# Shaping a nanobody against a DNA repair protein

A tyrosine on a short helix marks this site on the target, a DNA repair protein. Beside it, phenylalanine, leucine and isoleucine side chains form a hydrophobic surface that reaches a strand with accessible backbone groups. All structures and outcomes here are computed predictions, and none comes from an assay.

Target sequence: MKYSILKFKRNEKHTMRDLEKLRGFLADKYKENVLFHNHLSDGYNYSYPKLQYKLITNMLSVMGIGEDVTEINKKLFEEIDYLNIDGNLIFDIQKEIEIFDDEIEFMGDKMYEYRFVTPYLPLNDKNFSKYLRREYTLEQAITNNILEVLKGLGIWLEKENKIYVSADLQITSRDLKNVNMIAFIGNFYTNIKFPDYFSLGKRKNLGYGTFVKVEK

Starting nanobody: EVQLLESGGGLVQPGGSLRLSCAASGFTFSSYVMSWVRQAPGKGPEWVSGIFMGGGGTYYADSVKGRFTISRDNSKNTLYLQMNSLRAEDTAVYYCAKLKFSRNYFTEDYRGQGTLVTVSS

Here is the predicted structure of the unmutated complex.
């Protein structure tokens, strides 16, 4: 599976709120681009967004999943000379693009540890009351969000391939001023091998629920 | 010690409104998810609404969604429940609750003494 990460390197640290502003800036700049527009405002929340905004080591970044969206990322790499973040023009950027060809894989009995590096948003009005009654767990939420990723990327498991998930999460208020949802940070464990910087849960396209593999 | 003191209950006609308040003390109010729970006569407790620490994240049971509004004022250590379009089935003792998060779950850490709301013609 081909994917790409465009990083805007600079000396200043950025926040999740700046990702919303980055999306707004790029949406306005490329409003006439049909392919960019189709991925910018994904109206199908059950699919995995192919264009995502990420905060990677405090750098504003754009992740493109698939060949088509990677071409969008290459176009951004070539054309973007400044950023407009909430009216602040930023010219002191160094652009870096990386292109990967990695797979999301079922690993049987092998468990991998992942850490959420941005707030994870698993709960909504439909599952919250069940969660409070102990009829729904955060592990089930993560499992369902993993299945959403697999389905959205066209990855099907054999019927005998059972996904295992365990979690050790904490509530967080980090980067939540414009988010009307309970958010979590911490670790989860699963027998699915993921590349770094994929996302689970709500607002994946805005970098929420981003996780990385914890190396042993 | 944690204290949660509910007020604003009373007798109201169907279609009427009430505003409940909960004065909190003995803990850092702004650090905790707060909720309203009610218990009708002869029934078990029912979760009504919850609100995140910053006041922006709100959740409602289906039975009250669109009619009730939870809010908080962290500067006054006070939780609120605005109840509109009240119905007879809203008759209950309403409790303010402090939640804690442990082992991937919210649990009720402390509950107030409650305030009675009676909706009757």
């Amino acid at each position: 599976m081909k994917y790409s990460i465009l990083k805007f390197k600079r000396n200043e640290k950025h926040t999740m709120r700046d990702l919303e502003k980055l999306r707004g800036f790029l949406a306005d700049k490329y409003k006439e681009n049909v392919l960019f527009h189709n991925h910018l405002s994904d109206g199908y929340n059950y699919s995995y967004p192919k264009l995502q905004y990420k905060l990677i080591t405090n750098m504003l970044s754009v992740m493109g999943i698939g060949e088509d969206v990677t071409e969008i990322n290459k176009k951004l790499f070539e054309e973007i000379d400044y950023l407009n973040i909430d009216g602040n023009l930023i010219f002191d950027i160094q652009k870096e693009i990386e292109i990967f060809d990695d797979e999301i894989e079922f690993m049987g009995d092998k468990m991998y540890e992942y850490r959420f590096v941005t707030p994870y948003l698993p709960l909504n009005d439909k599952n919250f009351s069940k969660y409070l009654r102990r009829e729904y767990t955060l592990e089930q939420a993560i499992t369902n969000n993993i299945l959403e990723v697999l389905k959205g990327l066209g990855i099907w498991l054999e019927k005998e391939n059972k996904i295992y998930v365990s979690a050790d999460l904490q509530i967080t208020s980090r980067d939540l001023k414009n988010v009307n949802m309970i958010a979590f940070i911490g670790n989860f464990y699963t027998n699915i091998k993921f590349p770094d910087y994929f996302s689970l849960g709500k607002r994946k396209n805005l970098g929420y629920g981003t996780f990385v593999k914890v190396e042993k | 010690e944690v204290q949660l003191l509910e007020s604003g209950g009373g007798l109201v006609q169907p279609g009427g409104s009430l505003r409940l308040s909960c004065a909190a003390s003995g803990f850092t109010f702004s650090s905790y998810v707060m909720s309203w729970v009610r218990q009708a006569p002869g029934k078990g407790p029912e979760w009504v609404s919850g609100i995140f620490m910053g006041g922006g994240g709100t959740y409602y049971a289906d039975s009250v969604k669109g009619r009730f509004t939870i809010s908080r004022d962290n500067s006054k250590n006070t939780l609120y429940l605005q109840m509109n379009s009240l119905r007879a089935e809203d008759t209950a003792v309403y409790y303010c609750a402090k939640l804690k998060f442990s082992r991937n779950y919210f649990t009720e850490d402390y509950r107030g003494q409650g305030t009675l709301v009676t909706v009757s013609s």

Numbering runs sequentially along each chain, not by an antibody scheme. In the starting model, the binder's CDR3 meets that tyrosine, target Y131, and the strand from A167 to I171. CDR2 covers target I182, while framework residue W47 rests on the helix. Each trial mutates the incumbent, the best design so far.

## 1. Y59L+F101M

Binder Y59, in CDR2, lies against target F128 and I182 and hydrogen-bonds to the I182 backbone. Binder F101, in CDR3, sits among target L138, L169, Q170, I171 and F184. Replacing both rings is expected to hurt badly. The variant has no reliable pose, and this trial cannot divide the blame.

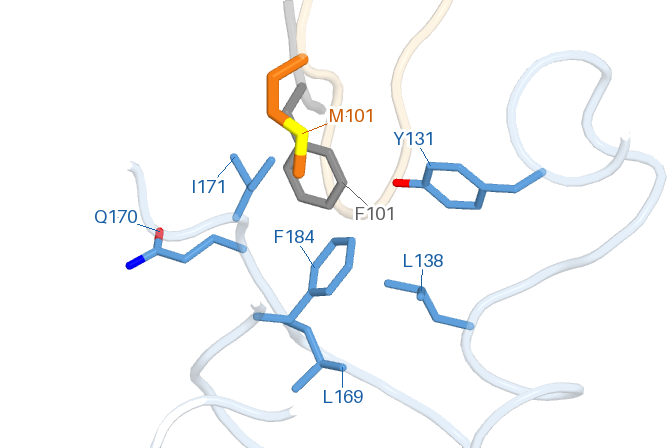
F101M is shown with the old side chain gray, the new one orange, and target residues including L169, I171 and F184 blue. Throughout, dashed lines are the polar contacts of just the one model drawn; a bond that most other predictions lack is treated as absent in the text.

## 2. Y59M

Only binder Y59 changes, giving up the ring that meets target F128 and I182. The variant is inferior by the score. Its placement is uncertain, but methionine has neither a flat face nor a hydroxyl, and either loss could matter.

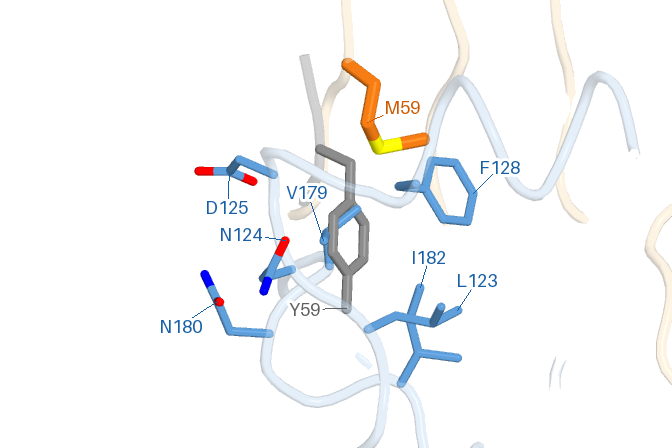
Y59M is shown near target D125, F128 and I182.

## 3. F101M+N104W

F101M is paired with a mutation of binder N104, also in CDR3. This asparagine touches target L138 and hydrogen-bonds to E139 and the backbone of A167 and L169, while its own backbone bonds to target Y131. By the score, the pair is far inferior. No dependable pose emerges. Tryptophan seems ill suited to so close a polar fit, but its effect is not isolated.

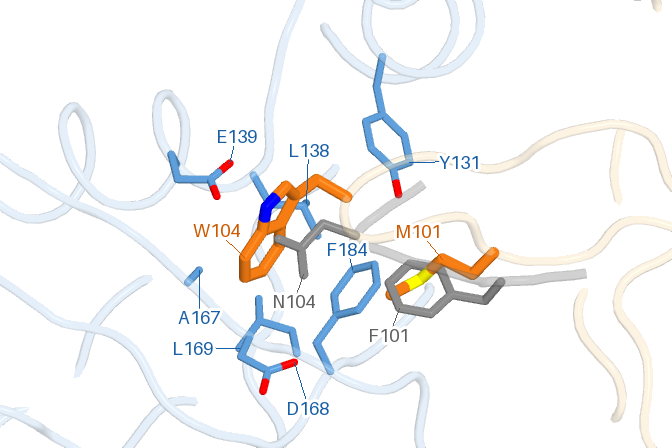
F101M+N104W is laid onto the incumbent's pose, near target L138, E139, A167 and L169.

## 4. F101M

Methionine alone now replaces the binder ring that lies between target L138, I171 and F184. This is expected to hurt greatly, and the binder cannot be placed with confidence. A flexible chain probably fills this hydrophobic hollow less well than a rigid ring. F101M could therefore explain trials 1 and 3 without their other mutations.

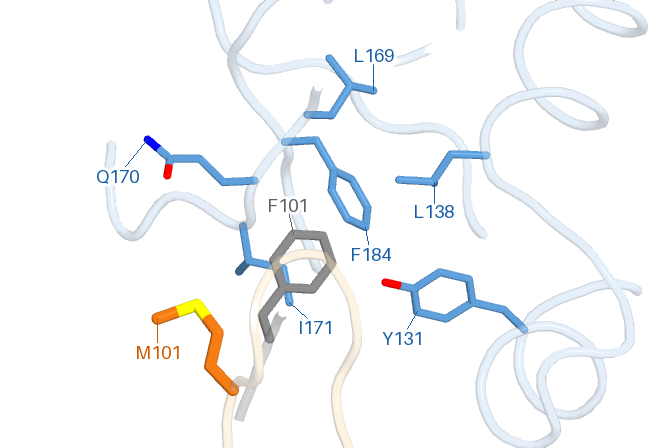
F101M is shown among target L138, L169, I171 and F184.

## 5. Y59F+N104D

Binder Y59 loses the hydroxyl that bonds to target I182, and binder N104 trades its strand-binding amide for a carboxylate. The result is far inferior by the score. There is no trustworthy pose to inspect. Both mutations remove hydrogen-bond donors, and aspartate may also repel target E139, but their contributions cannot be separated.

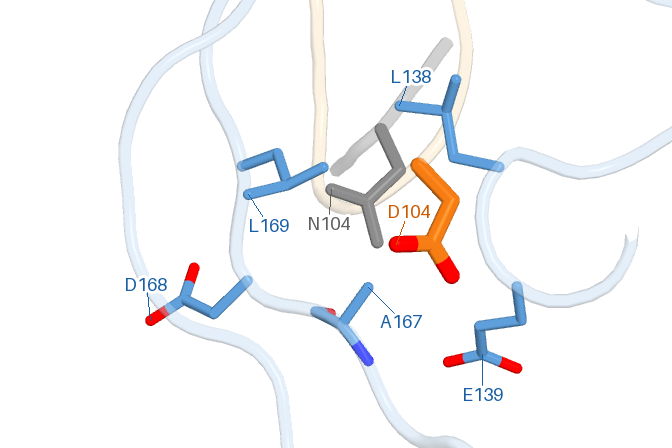
N104D is shown beside target E139, A167, D168 and L169.

## 6. F101Y+Y105Q

Binder F101, lying along the target strand, gains a hydroxyl. Binder Y105, a CDR3 residue against target Y131, R134 and T137, becomes glutamine. Together they are expected to help, and the variant becomes the incumbent.

Y101 keeps most of the old packing, apart from target L138, and adds a hydrogen bond to the L169 backbone. Q105 stays against target Y131 and R134 and bonds to the Y131 backbone. The pose also shifts, bringing binder W47 to target R133 and binder Y59 to target D125 and V179. Adding backbone bonds while retaining the ring at 101 plausibly explains the gain, though neither mutation can claim it alone.

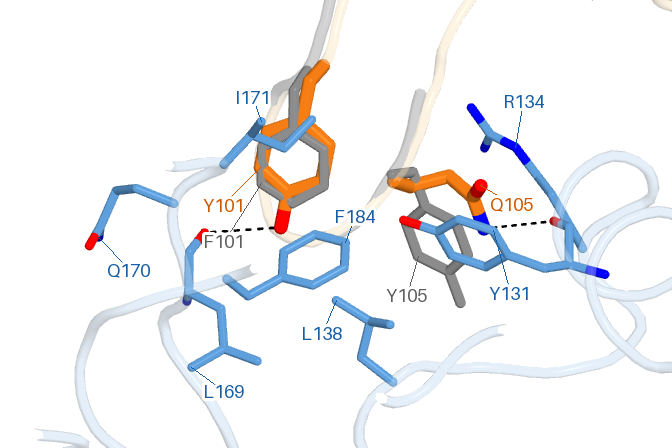
F101Y+Y105Q is shown with target Y131, R134, L169 and I171.

## 7. F52L

In the shifted pose, binder F52 of CDR2 contacts target F128, L176, K177 and I182. Leucine is superior by the score and is carried forward.

L52 nestles against target F128, M181 and I182. Binder Y59 loses its bond to target D125 and its contact with V179, and binder Q105 loses its bond to target Y131. The contacts do not clearly explain the gain; perhaps a smaller side chain fits more easily beside the target loop.

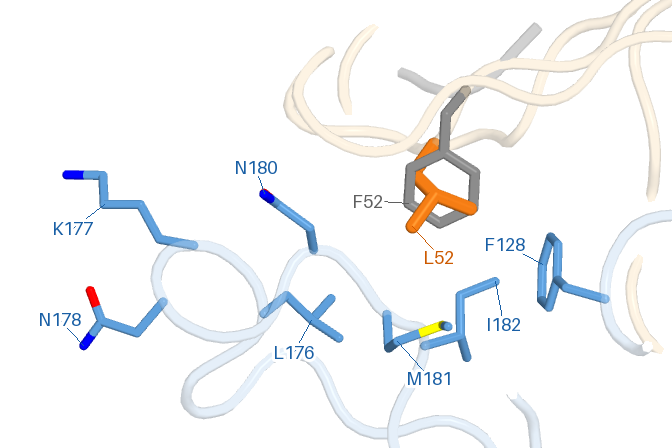
F52L is shown near target F128, L176, M181 and I182.

## 8. G50K+Y59F

Binder G50, in CDR2, only grazes target L132. Binder Y59 now rests on target D125 and F128 and bonds to the N180 backbone. Mutating both is expected to hurt severely. No reliable pose results. Lysine may crowd a charge against the hydrophobic helix face, and the missing hydroxyl may add to the cost.

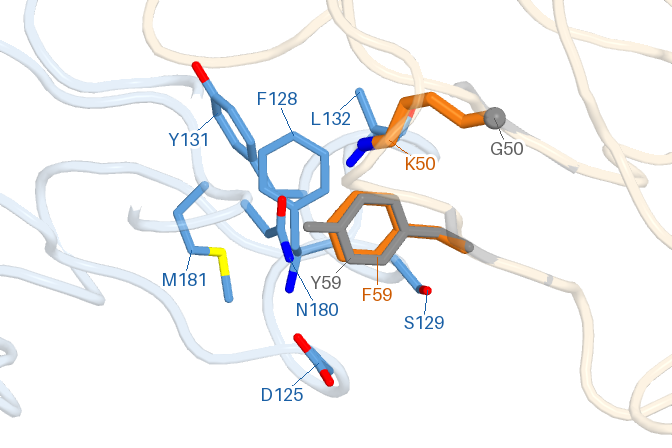
G50K+Y59F is laid onto the incumbent's pose, near target F128, L132 and N180.

## 9. Y59D+Y101M

The binder gives up Y59, against target F128, and Y101, which bonds to target L169 and lines the strand. The score rates this variant far inferior.

D59 hydrogen-bonds to target S129 and forms a salt bridge with R133, while M101 retains only target I171 and F184. The new polar contacts apparently cannot repay the lost rings, in keeping with trials 2 and 4.

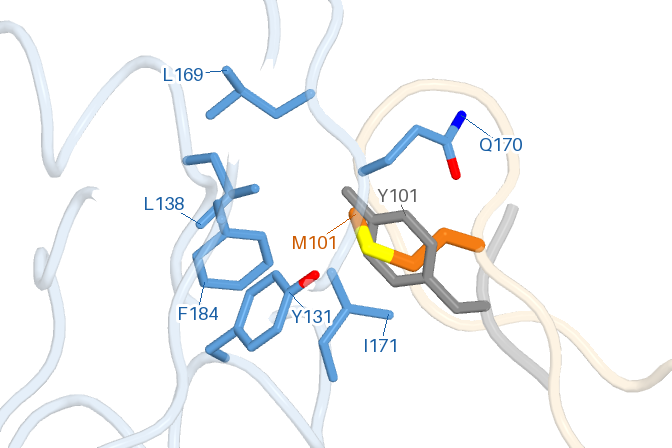
Y101M is shown with target L169, Q170, I171 and F184.

## 10. G56T+Y101I

Binder G56, in CDR2, lightly brushes target N180, while binder Y101 spans target L169 to I171 and reaches F184. These mutations are expected to hurt considerably.

T56 gains a hydrogen bond to target N180, but I101 reaches only target I171. The pose shifts: binder R103 forms a salt bridge with target D168, and binder N104 loses its bonds to target E139 and A167. A short, branched residue probably anchors CDR3 poorly, although G56T may contribute.

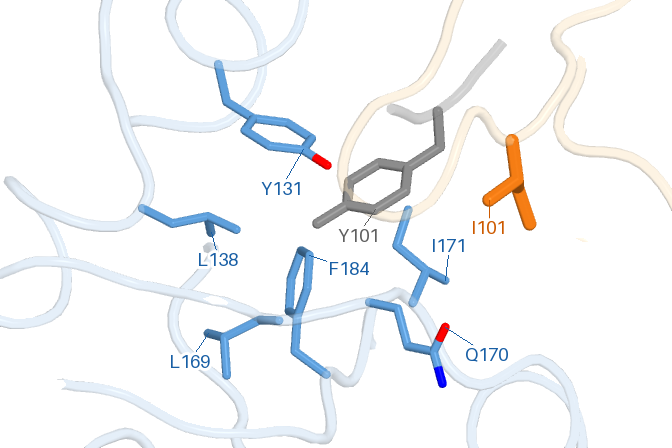
Y101I is shown among target L138, L169, I171 and F184.

## 11. F106L+T107A

In CDR3, binder F106 contacts target Y131, L132, I171 and I182, while binder T107 scarcely reaches target R134. The double mutant is superior by the score and takes over as incumbent.

L106 keeps those contacts except for target I182, and its backbone now bonds to target Y131. A107 stays peripheral. Binder Q105 regains its bond to the target Y131 backbone, while binder W47 leaves target R133 and binder N104 loses its bond to target E139. Smaller side chains may let CDR3 settle against the helix, but the credit belongs to the pair.

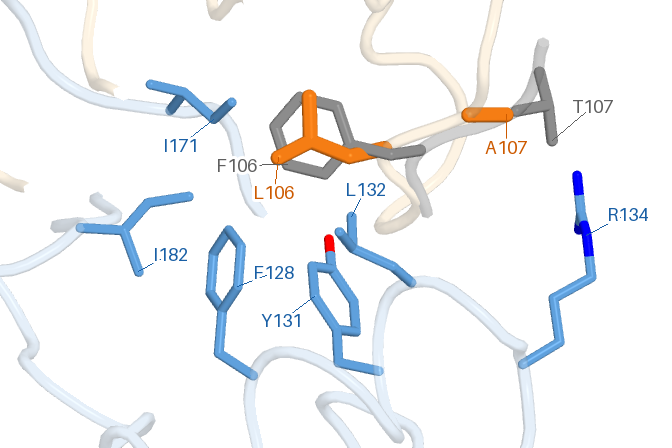
F106L+T107A is shown with target Y131, L132, R134 and I171.

## 12. L52F+Y101P

Binder L52, now against target M181 and I182, returns to phenylalanine, and proline replaces binder Y101 on the target strand. This combination is expected to hurt greatly.

F52 meets target I171 and I182, but P101 makes only glancing contact with I171. Proline probably leaves the hollow empty and may distort CDR3. Trial 7 suggests that restoring F52 also carries a cost.

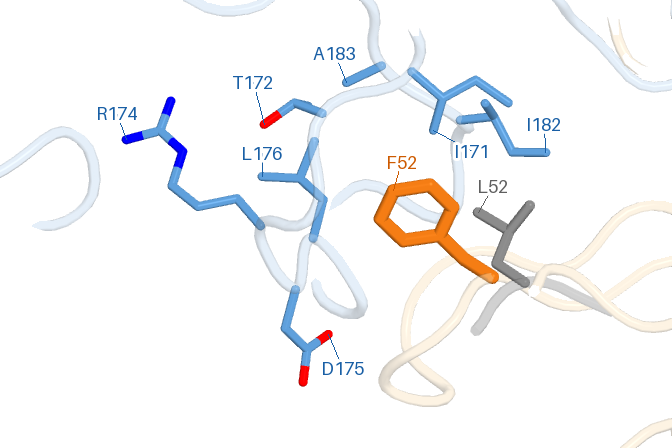
L52F is shown near target I171, L176 and I182.

## 13. L52S

Serine replaces the binder leucine that contacts target M181 and I182. The variant is about level by the score, so the incumbent keeps L52.

S52 only skims target D175 and I182. Elsewhere, binder V33, M53 and Y59 pick up target I182, I171 and L123 respectively, while binder L106 leaves target L132. Neighbours may compensate for the smaller residue, which suggests that trial 7 owes more to removing phenylalanine than to adding leucine.

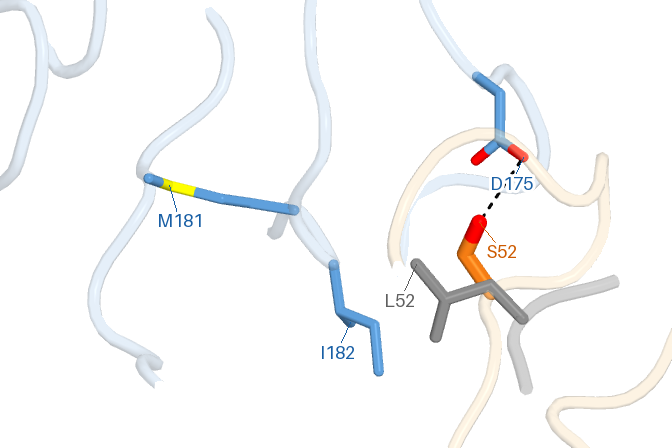
L52S is shown with target D175, M181 and I182.

## 14. L52I+Y101V

Beta-branched residues replace binder L52, beside target M181 and I182, and binder Y101, bonded to target L169. By the score, the result is far inferior.

I52 retains only target I182, and V101 only target I171. Binder Y59 and Y60 gain contacts without rescuing the design. Since position 52 tolerates even serine, valine's short reach is the likelier cause.

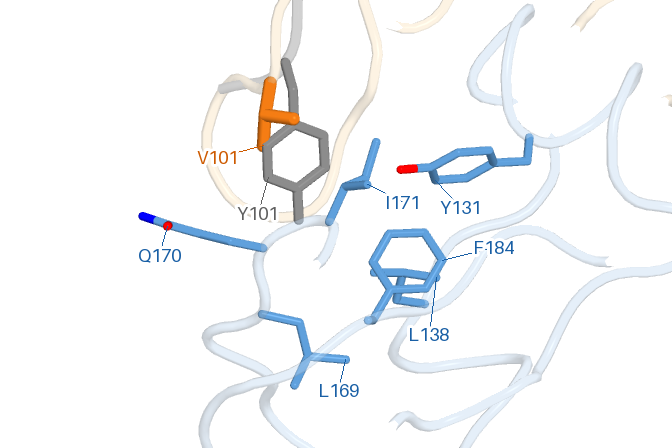
Y101V is shown beside target L169, Q170, I171 and F184.

## 15. L52Q+Y101N

Amides replace binder L52, on the target loop at M181 and I182, and binder Y101, on the target strand and F184. The pair is expected to hurt badly.

Q52 bonds to the backbone of target V179, while N101 touches target I171 and bonds to its backbone. Hydrogen bonds alone seem a poor substitute for a ring covering hydrophobic surface, though the mutations are not tested separately.

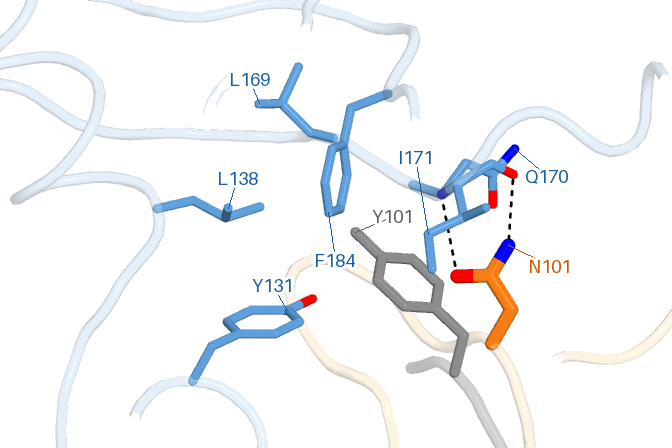
Y101N is shown among target L138, L169, I171 and F184.

## What this target wants from a binder

The best design comes from trial 11 and carries F52L+F101Y+Y105Q+F106L+T107A. It is far superior to the start by the score, and its interface is predicted with confidence.

Final nanobody: EVQLLESGGGLVQPGGSLRLSCAASGFTFSSYVMSWVRQAPGKGPEWVSGILMGGGGTYYADSVKGRFTISRDNSKNTLYLQMNSLRAEDTAVYYCAKLKYSRNQLAEDYRGQGTLVTVSS

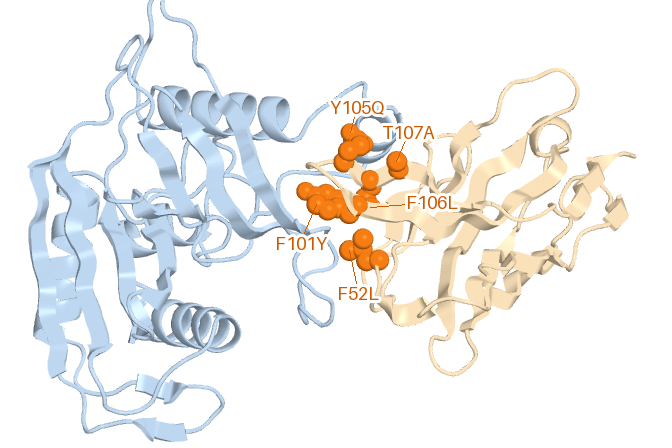
The final complex shows the target in pale blue, the binder in pale orange, and side chains that differ from the start as orange spheres.

Above all, the predictions favor an aromatic ring at binder position 101, against target I171 and F184. Tyrosine also bonds to the target L169 backbone. Every variant with a nonaromatic residue here fares much worse, although only methionine is tested alone.

They also favor keeping binder Y59, against target F128, and binder N104, on the target strand. Both bond to the target's backbone, but the evidence for N104 comes only from paired mutations. Around target Y131, the favored design has glutamine at binder position 105 and leucine at 106, combining packing with backbone hydrogen bonds. Binder position 52 is more forgiving: leucine outranks phenylalanine, and serine does about as well as leucine. In the framework, W47 covers the target helix and K65 forms a salt bridge with target D125, though neither is varied.

The predictions argue against trading the rings at binder positions 59 and 101 for flexible or small polar side chains and, less certainly, against bulk or charge at 50 and 104. A new hydrogen bond or salt bridge is not enough when the aromatic packing is lost.